Student: The target is a Bacillota protein containing an RNA polymerase sigma-70 region 4 domain. Its site spans helices and loops, with both hydrophobic and charged side chains.

The target sequence is: MKNILYDGYLGPRLPREVQLKRVQRVMQEELTPLQRETLIAFYFQEQTLTQIAADRGVNKSTVCRTLKRAEAKLRRYLKY

The binder, a nanobody, starts as: QVQLQESGGGLVQPGGSLRLSCAASGFSLDGYSMSWVRQAPGEGREWVSYIDGLDDPKYYADSVKGRFTIARDNVKNTLYLLMDSLKSDDTAVYYCARLLFGFPFYLGGGGLAVWGQGTQVTVSS

Predicted starting complex, target first:
């Protein structure tokens, strides 16, 4: 039953509005401007990794690294 | 319209294999962390597998480790779950999910994920 415990690890299921407000706070307070802009472009503006990379004149791998670092920071701060 | 559509389910005997597909439309899978989740009759949802947006790391629930393989094909914009050595306990509706920010710890909080409609897998003699 470990998978049940994993599902229950998520704790109380917060309303979507509260979850999004917590995300917004972490984005404003904990992320670098580049990390924040990358999350917004990819997740909220739904740009592709290739488009973001082209717009910035960098390799796709550079965008991926920035995105992954931003996600790790969000996961750390929003875990609890 | 962002959508996920699962397919490839069916009836199979114990020990058999299936490949589930999750076709994405309205967005590119490239860079999105994804999960497979299943729900057996009368039970809660059980997380099955996760693939990072960069294809590594991949994770599996202990109940399926060594038997299931998650894979992504960005050209076909499709996520796969390759299921081998199927058992009756694997009987469930299988869903794929696009995760916001790769938050595997909120699989029970589906408001932050885009979910597919599910495909039924039935393992019986």
């Amino acid at each position: 039953m470990k998978n049940i415990l994993y599902d229950g690890y998520l704790g109380p299921r917060l309303p979507r509005e509260v979850q999004l407000k917590r995300v917004q706070r972490v984005m404003q307070e904990e992320l670098t401007p580049l990390q924040r802009e990358t999350l917004i472009a990819f997740y909220f503006q739904e740009q592709t990794l290739t488009q973001i990379a082209a717009d910035r004149g960098v390799n796709k791998s550079t965008v991926c690294r920035t995105l992954k670092r931003a996600e790790a920071k969000l996961r750390r701060y929003l875990k609890y | 319209q962002v959508q996920l559509q699962e397919s490839g389910g069916g009836l199979v005997q114990p020990g058999g294999s299936l490949r589930l597909s999750c076709a994405a439309s309205g967005f590119s899978l490239d860079g999105y962390s994804m999960s497979w989740v299943r729900q057996a009759p009368g039970e809660g949802r059980e997380w099955v597998s996760y693939i990072d947006g960069l294809d590594d790391p991949k994770y599996y629930a202990d109940s399926v480790k060594g038997r299931f393989t998650i894979a992504r094909d960005n050209v076909k914009n499709t996520l796969y779950l390759l299921m081998d050595s199927l058992k009756s306990d694997d009987t469930a509706v299988y869903y794929c999910a696009r995760l916001l920010f790769g938050f595997p710890f909120y699989l029970g909080g589906g408001g932050l994920a885009v979910w597919g409609q599910g495909t039924q897998v039935t393992v019986s003699s």

How should I read the outcomes?

Tutor: Every structure and outcome here is a computed view of the interface, not a laboratory measurement. Numbering runs sequentially along each chain, without an antibody scheme.

Student: The first round is p.Phe103Leu in CDR3, where the phenylalanine rests against target Leu74, Arg75 and Leu78. How does it compare with the start?

Tutor: It is predicted to do far better, and the swap is kept. Leu103 retains only target Leu78, but the pose shifts, bringing binder Leu107 to target Gln19, Arg75 and Lys79 at the cost of a salt bridge. The smaller side chain may let the loop settle better.

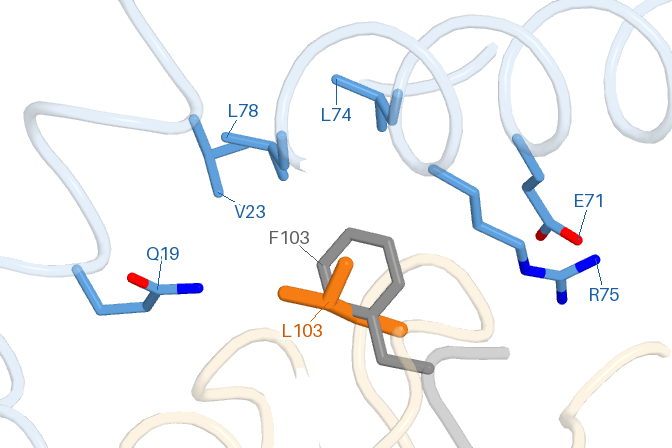
Position 103 in p.Phe103Leu, old side chain gray and new orange, with target Gln19, Leu74, Arg75 and Leu78 in blue. The close-ups each come from a single predicted structure, whose polar contacts are dashed; the description keeps to bonds found in a majority of the models.

Student: The backbone of CDR3 Gly102 hydrogen-bonds to target Arg75. Does p.Gly102Glu loosen the hold?

Tutor: Yes, the predicted hold is far weaker. No reliable pose emerges, so I can only infer that this turn needs glycine's small size or flexibility.

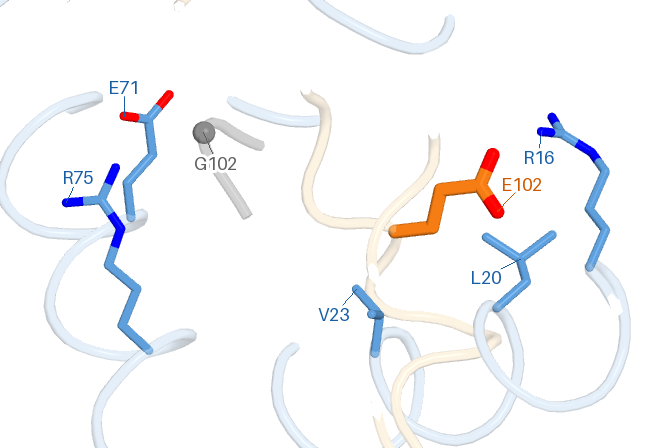
The p.Gly102Glu variant overlaid on the earlier pose, near target Val23, Glu71 and Arg75.

Student: CDR3 Phe105 now lies against target Leu10. Is it correct that p.Phe105Pro outperforms the best design so far?

Tutor: No, it is predicted to underperform. Proline still touches Leu10, but probably covers it less well or constrains the loop.

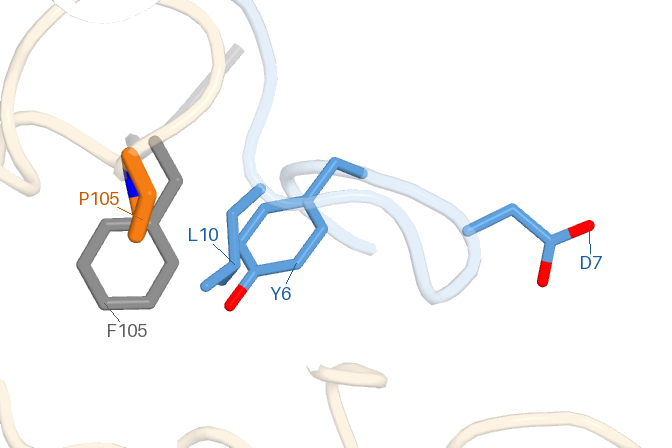
The p.Phe105Pro swap beside target Tyr6, Asp7 and Leu10.

Student: Its neighbour Tyr106 contacts target Tyr6. How does p.Tyr106Glu fare?

Tutor: Far worse, by prediction. Glu106 meets target Tyr9 instead, and although salt bridges form elsewhere, binder Gly102 loses its hydrogen bond to target Arg75. A carboxylate is probably a poor substitute for aromatic packing.

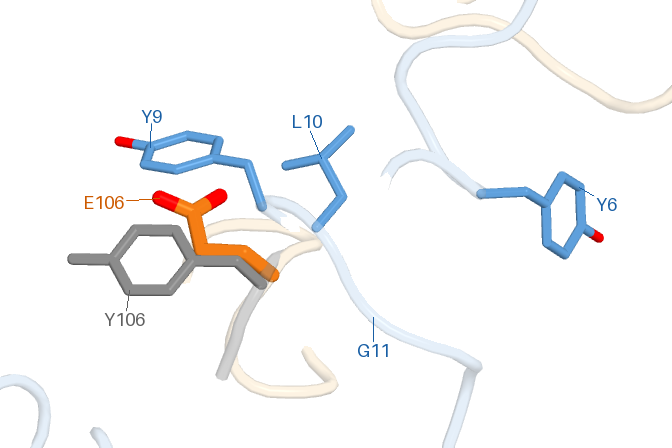
The p.Tyr106Glu swap with target Tyr6, Tyr9 and Leu10.

Student: Suppose p.Phe105Pro and p.Tyr106Glu join p.Leu54Ile, whose CDR2 leucine touches target Cys64, Leu67 and Lys68. Is the hold reduced?

Tutor: Yes, the modelled hold drops sharply, with no dependable pose. Both CDR3 swaps are unfavorable alone, so this says little about isoleucine.

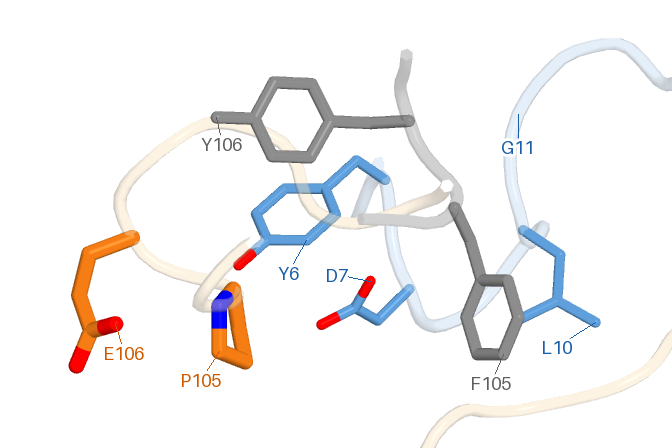
The p.Tyr106Glu and p.Phe105Pro swaps overlaid on the earlier pose, near target Tyr6 and Leu10.

Student: Next come p.Tyr32Thr, p.Tyr50Val and p.Gly110Arg, one per CDR. Tyr32 sits against target Phe42 and Tyr43, while Tyr50 grazes target Arg75 and Gly110 target Arg13. Does this beat the best design so far?

Tutor: No, predicted performance is about level, so none is kept. Thr32 only brushes Phe42, Val50 reaches target Tyr6, and Arg110 lies against the like-charged Arg13. Salt bridges gained with target Lys68 and Glu46 may offset the lost packing and the repulsion.

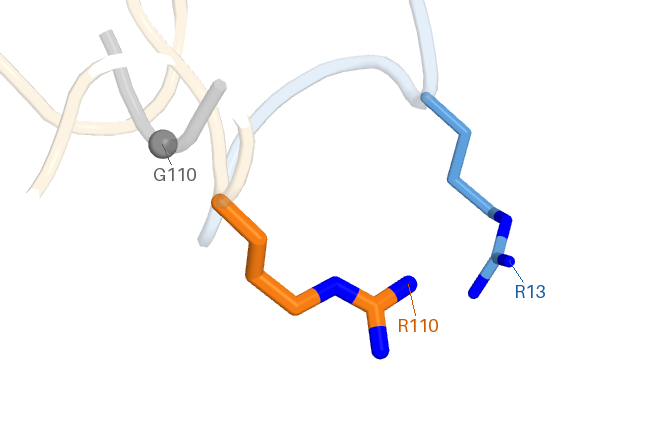
The p.Gly110Arg swap beside target Arg13.

Student: CDR3 Phe101 nestles among target Val23, Tyr43, Phe44 and Leu74. What does p.Phe101Trp do?

Tutor: It is expected to bind far worse, and its placement is uncertain. This hydrophobic pocket probably fits a phenyl ring but not the larger indole.

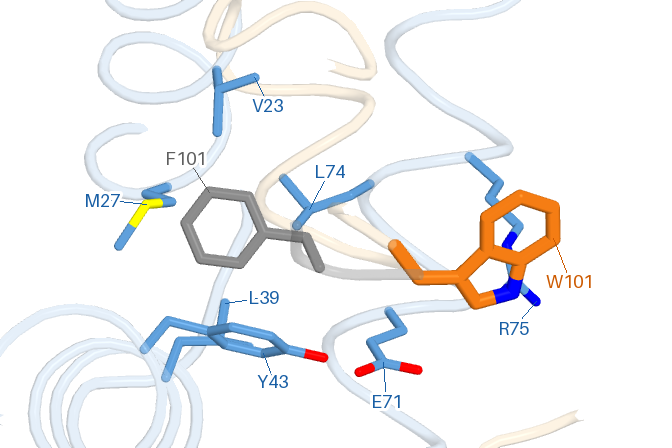
The p.Phe101Trp variant overlaid on the earlier pose, among target Val23, Met27, Leu39, Tyr43 and Leu74.

Student: Back to binder Tyr32, against target Phe42 and Tyr43. Does p.Tyr32Leu weaken binding?

Tutor: Yes, greatly, in the prediction. Leucine touches the same pair, so the contacts don't explain it. Ring packing might matter, but the level result with threonine and its companion swaps suggests a ring isn't indispensable.

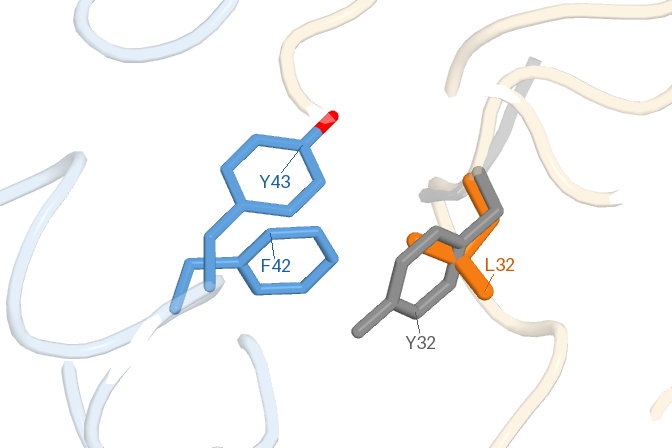
The p.Tyr32Leu swap against target Phe42 and Tyr43.

Student: CDR1 Gly31 skims target Phe42, Tyr43 and Leu49. Is p.Gly31Arg an improvement when combined with p.Phe101Tyr in the pocket and p.Phe105Leu beside target Leu10?

Tutor: No, the prediction is far worse and gives no trustworthy pose. Burying a hydroxyl in the pocket could be costly, but any of these swaps may contribute.

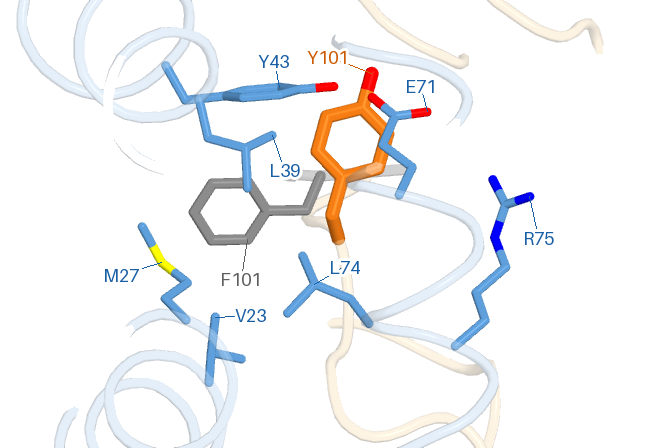
The p.Phe101Tyr swap overlaid on the earlier pose, among target Val23, Leu39, Tyr43 and Leu74.

Student: CDR3 Leu100 leans on target Tyr43. How does p.Leu100Trp compare?

Tutor: It probably falls far below the best design so far. Tryptophan adds target Leu20, Val23 and Phe44, yet binder Leu107 loses its backbone hydrogen bond to target Gln19. The extra bulk may disturb the rest of the loop.

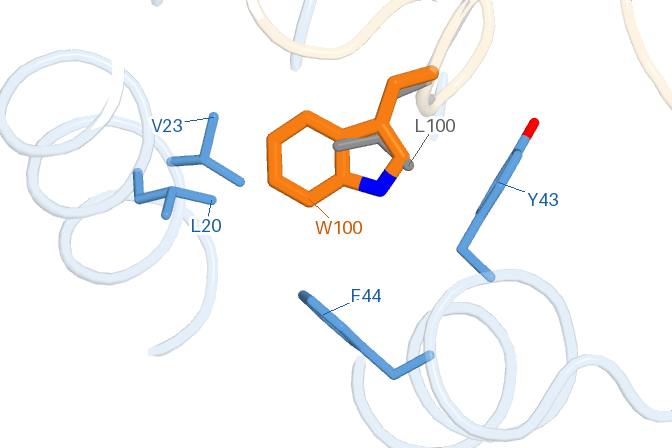
The p.Leu100Trp swap with target Leu20, Val23, Tyr43 and Phe44.

Student: Does the subtler p.Leu100Ile, at that same contact, reduce the hold?

Tutor: Yes, the predicted hold is weaker, though less severely. Isoleucine still meets target Tyr43, so the contacts give no reason. Branching next to the backbone may suit this position poorly.

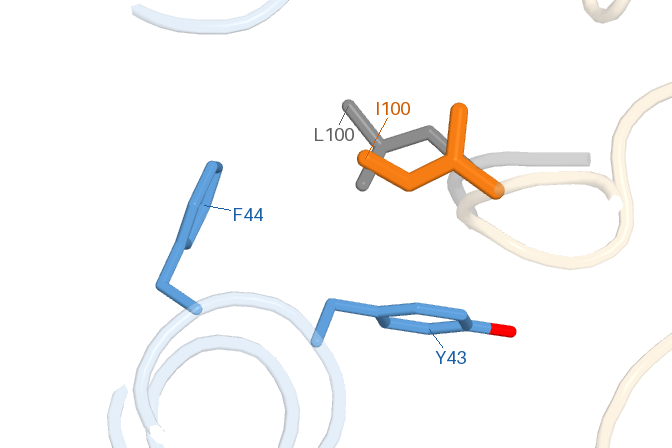
The p.Leu100Ile swap beside target Tyr43 and Phe44.

Student: Now p.Tyr32Phe, p.Asp52Asn and p.Leu107Pro. Tyr32 has its aromatic partners, and CDR2 Asp52 sits near the like-charged target Glu71. CDR3 Leu107 touches target Arg75, Leu78 and Lys79, its backbone bonding to Gln19. Does this variant come out ahead?

Tutor: No, it is predicted to do worse. Phe32 keeps both partners and Asn52 has no stable contact. The pose shifts, Pro107 merely grazes target Gly11 and Arg13, and binder Gly102 loses its hydrogen bond. Proline, rigid and lacking a backbone NH, is a plausible but unisolated cause.

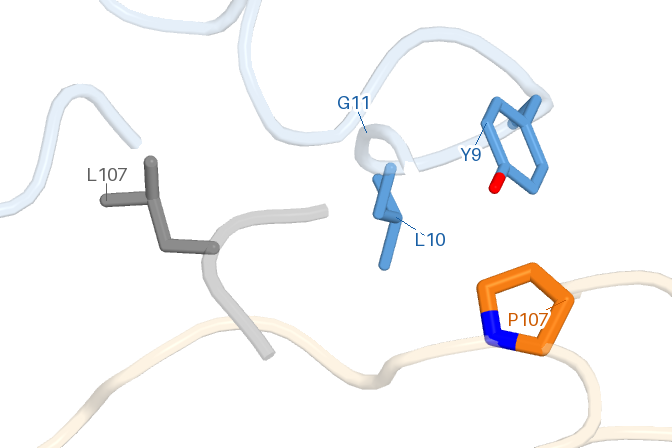
The p.Leu107Pro swap, with the old binder overlaid on the new pose, near target Tyr9, Leu10 and Gly11.

Student: What about p.Leu54Phe, p.Leu103Asp and p.Phe105Tyr? The old residues touch the target's Cys64 to Lys68 stretch, Leu78 and Leu10, respectively.

Tutor: Predicted binding is far worse. In a shifted pose, Phe54 touches target Leu49, Cys64 and Lys68, Tyr105 moves to target Lys79, and Asp103 scarcely reaches target Arg75. Replacing hydrophobic Leu103 with a charge may hurt, though the effects can't be separated.

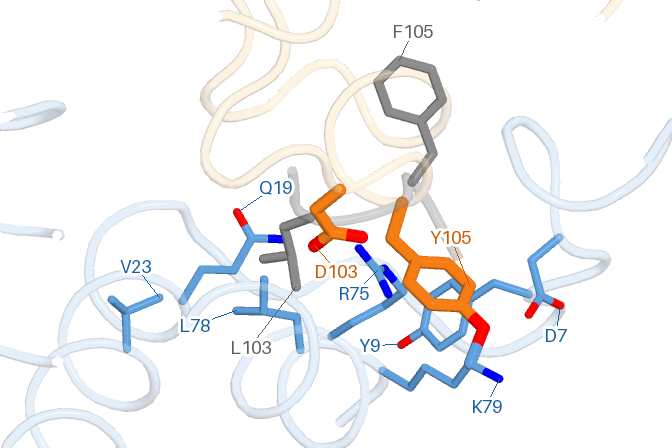
The p.Phe105Tyr and p.Leu103Asp swaps with target Arg75, Leu78 and Lys79.

Student: Does p.Phe105Ala alone, removing the ring beside target Leu10, lessen the hold?

Tutor: Yes, the computed hold is far weaker. Alanine just brushes target Gly8, the pose shifts, and binder Leu103, Pro104 and Leu107 lose contacts. Packing on Leu10 probably steadies the loop, which would fit proline keeping that contact and costing less.

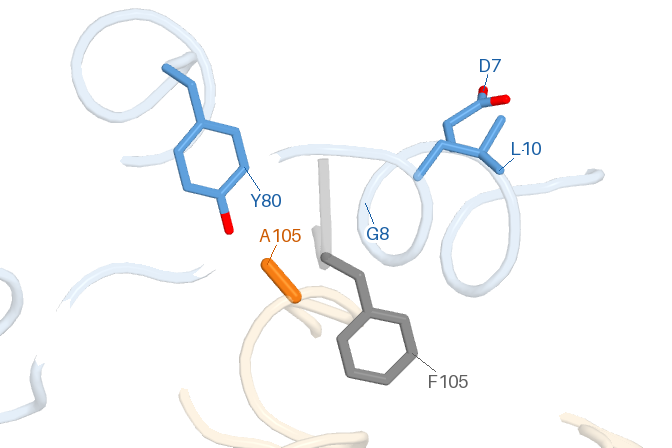
The p.Phe105Ala swap near target Asp7, Gly8 and Leu10.

Student: CDR3 Gly110 hardly reaches target Arg13. Does p.Gly110Ala outperform the best design so far?

Tutor: Yes, it is predicted to, and it is carried forward. Alanine only lightly touches target Leu10, but binder Trp115 now packs there too. The benefit may be indirect, through a less flexible loop.

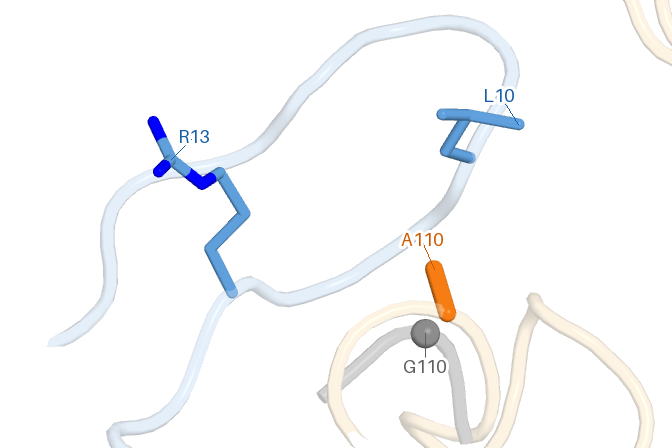
The p.Gly110Ala swap with target Leu10 and Arg13.

Student: Take p.Leu100Tyr, p.Phe101Trp and p.Phe105Glu together. The old residues contact target Tyr43, the pocket plus Leu20, and Leu10, respectively. What is the effect?

Tutor: The variant probably underperforms by a wide margin, with no convincing pose. That fits the earlier signs of crowding at binder positions 100 and 101 and a need for hydrophobic packing at 105.

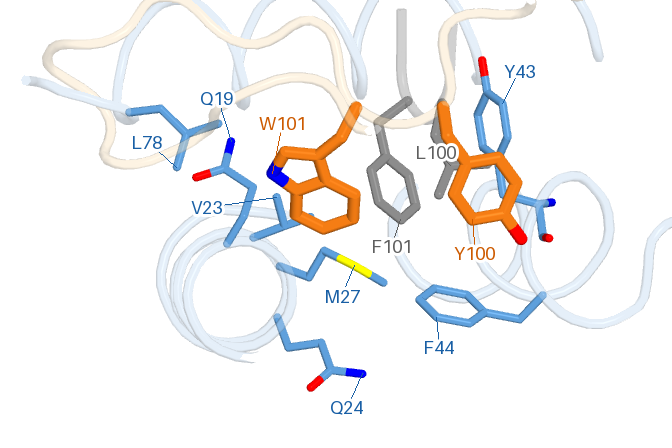
The p.Phe101Trp and p.Leu100Tyr swaps overlaid on the earlier pose, near target Val23, Tyr43 and Phe44.

Student: CDR2 Pro57 and CDR3 Gly109 have no stable contacts, and Gly111 only skims target Arg16. Do p.Pro57Glu, p.Gly109Tyr and p.Gly111Trp reduce the hold?

Tutor: No, the predicted hold becomes firmer, and all three are kept. Glu57 forms a salt bridge with target Lys2. Tyr109 covers target Gln19, Val23 and Leu78, Trp111 covers target Pro12, Arg16 and Leu20, and both hydrogen-bond to Gln19. The rings probably fill underused surface, but no single swap can take the credit.

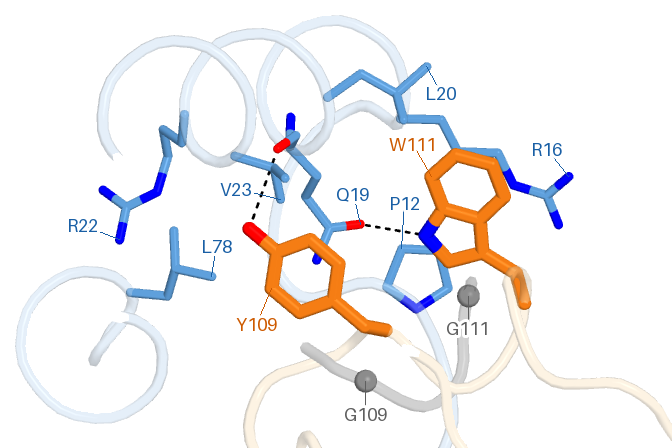
The p.Gly109Tyr and p.Gly111Trp swaps with target Pro12, Arg16, Gln19, Leu20, Val23 and Leu78.

Student: Which design is best overall?

Tutor: The one carrying p.Pro57Glu, p.Phe103Leu, p.Gly109Tyr, p.Gly110Ala and p.Gly111Trp. It is predicted to bind far better than the start, with a confidently modelled interface.

Its sequence is: QVQLQESGGGLVQPGGSLRLSCAASGFSLDGYSMSWVRQAPGEGREWVSYIDGLDDEKYYADSVKGRFTIARDNVKNTLYLLMDSLKSDDTAVYYCARLLFGLPFYLGYAWLAVWGQGTQVTVSS

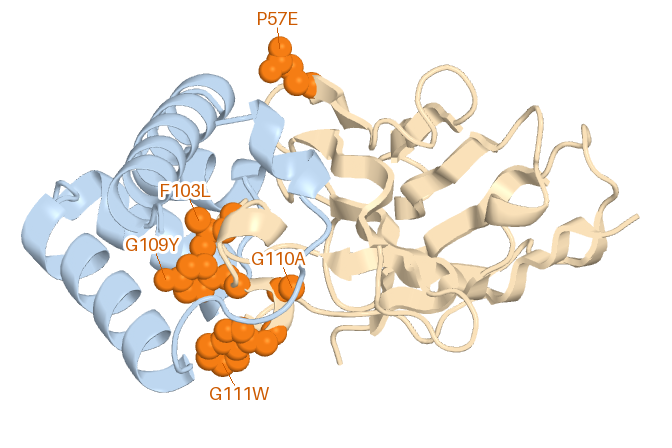
The final complex, target pale blue and binder pale orange, with side chains that differ from the start as orange spheres.

Student: So what does this target want from a binder?

Tutor: The predictions favor a closely fitted, hydrophobic CDR3. That means Leu100 against target Tyr43, Phe101 in the pocket, Gly102 bonding to target Arg75, leucine at 103 against target Leu78, Phe105 on target Leu10, and tyrosine retained at 106. They also favor alanine at 110 and, as a group, aromatics at 109 and 111 around target Gln19 with an acid at 57 facing target Lys2. Outside CDR3, binder Tyr32 covers target Phe42 and Tyr43, and binder Leu54 lies along target Cys64, Leu67 and Lys68.

They disfavor larger rings at binder positions 100 and 101, isoleucine at 100, glutamate at 102 or 106, alanine or proline at 105, and leucine at 32. Added bulk appears to suit positions with little target contact better than those already packed in the core.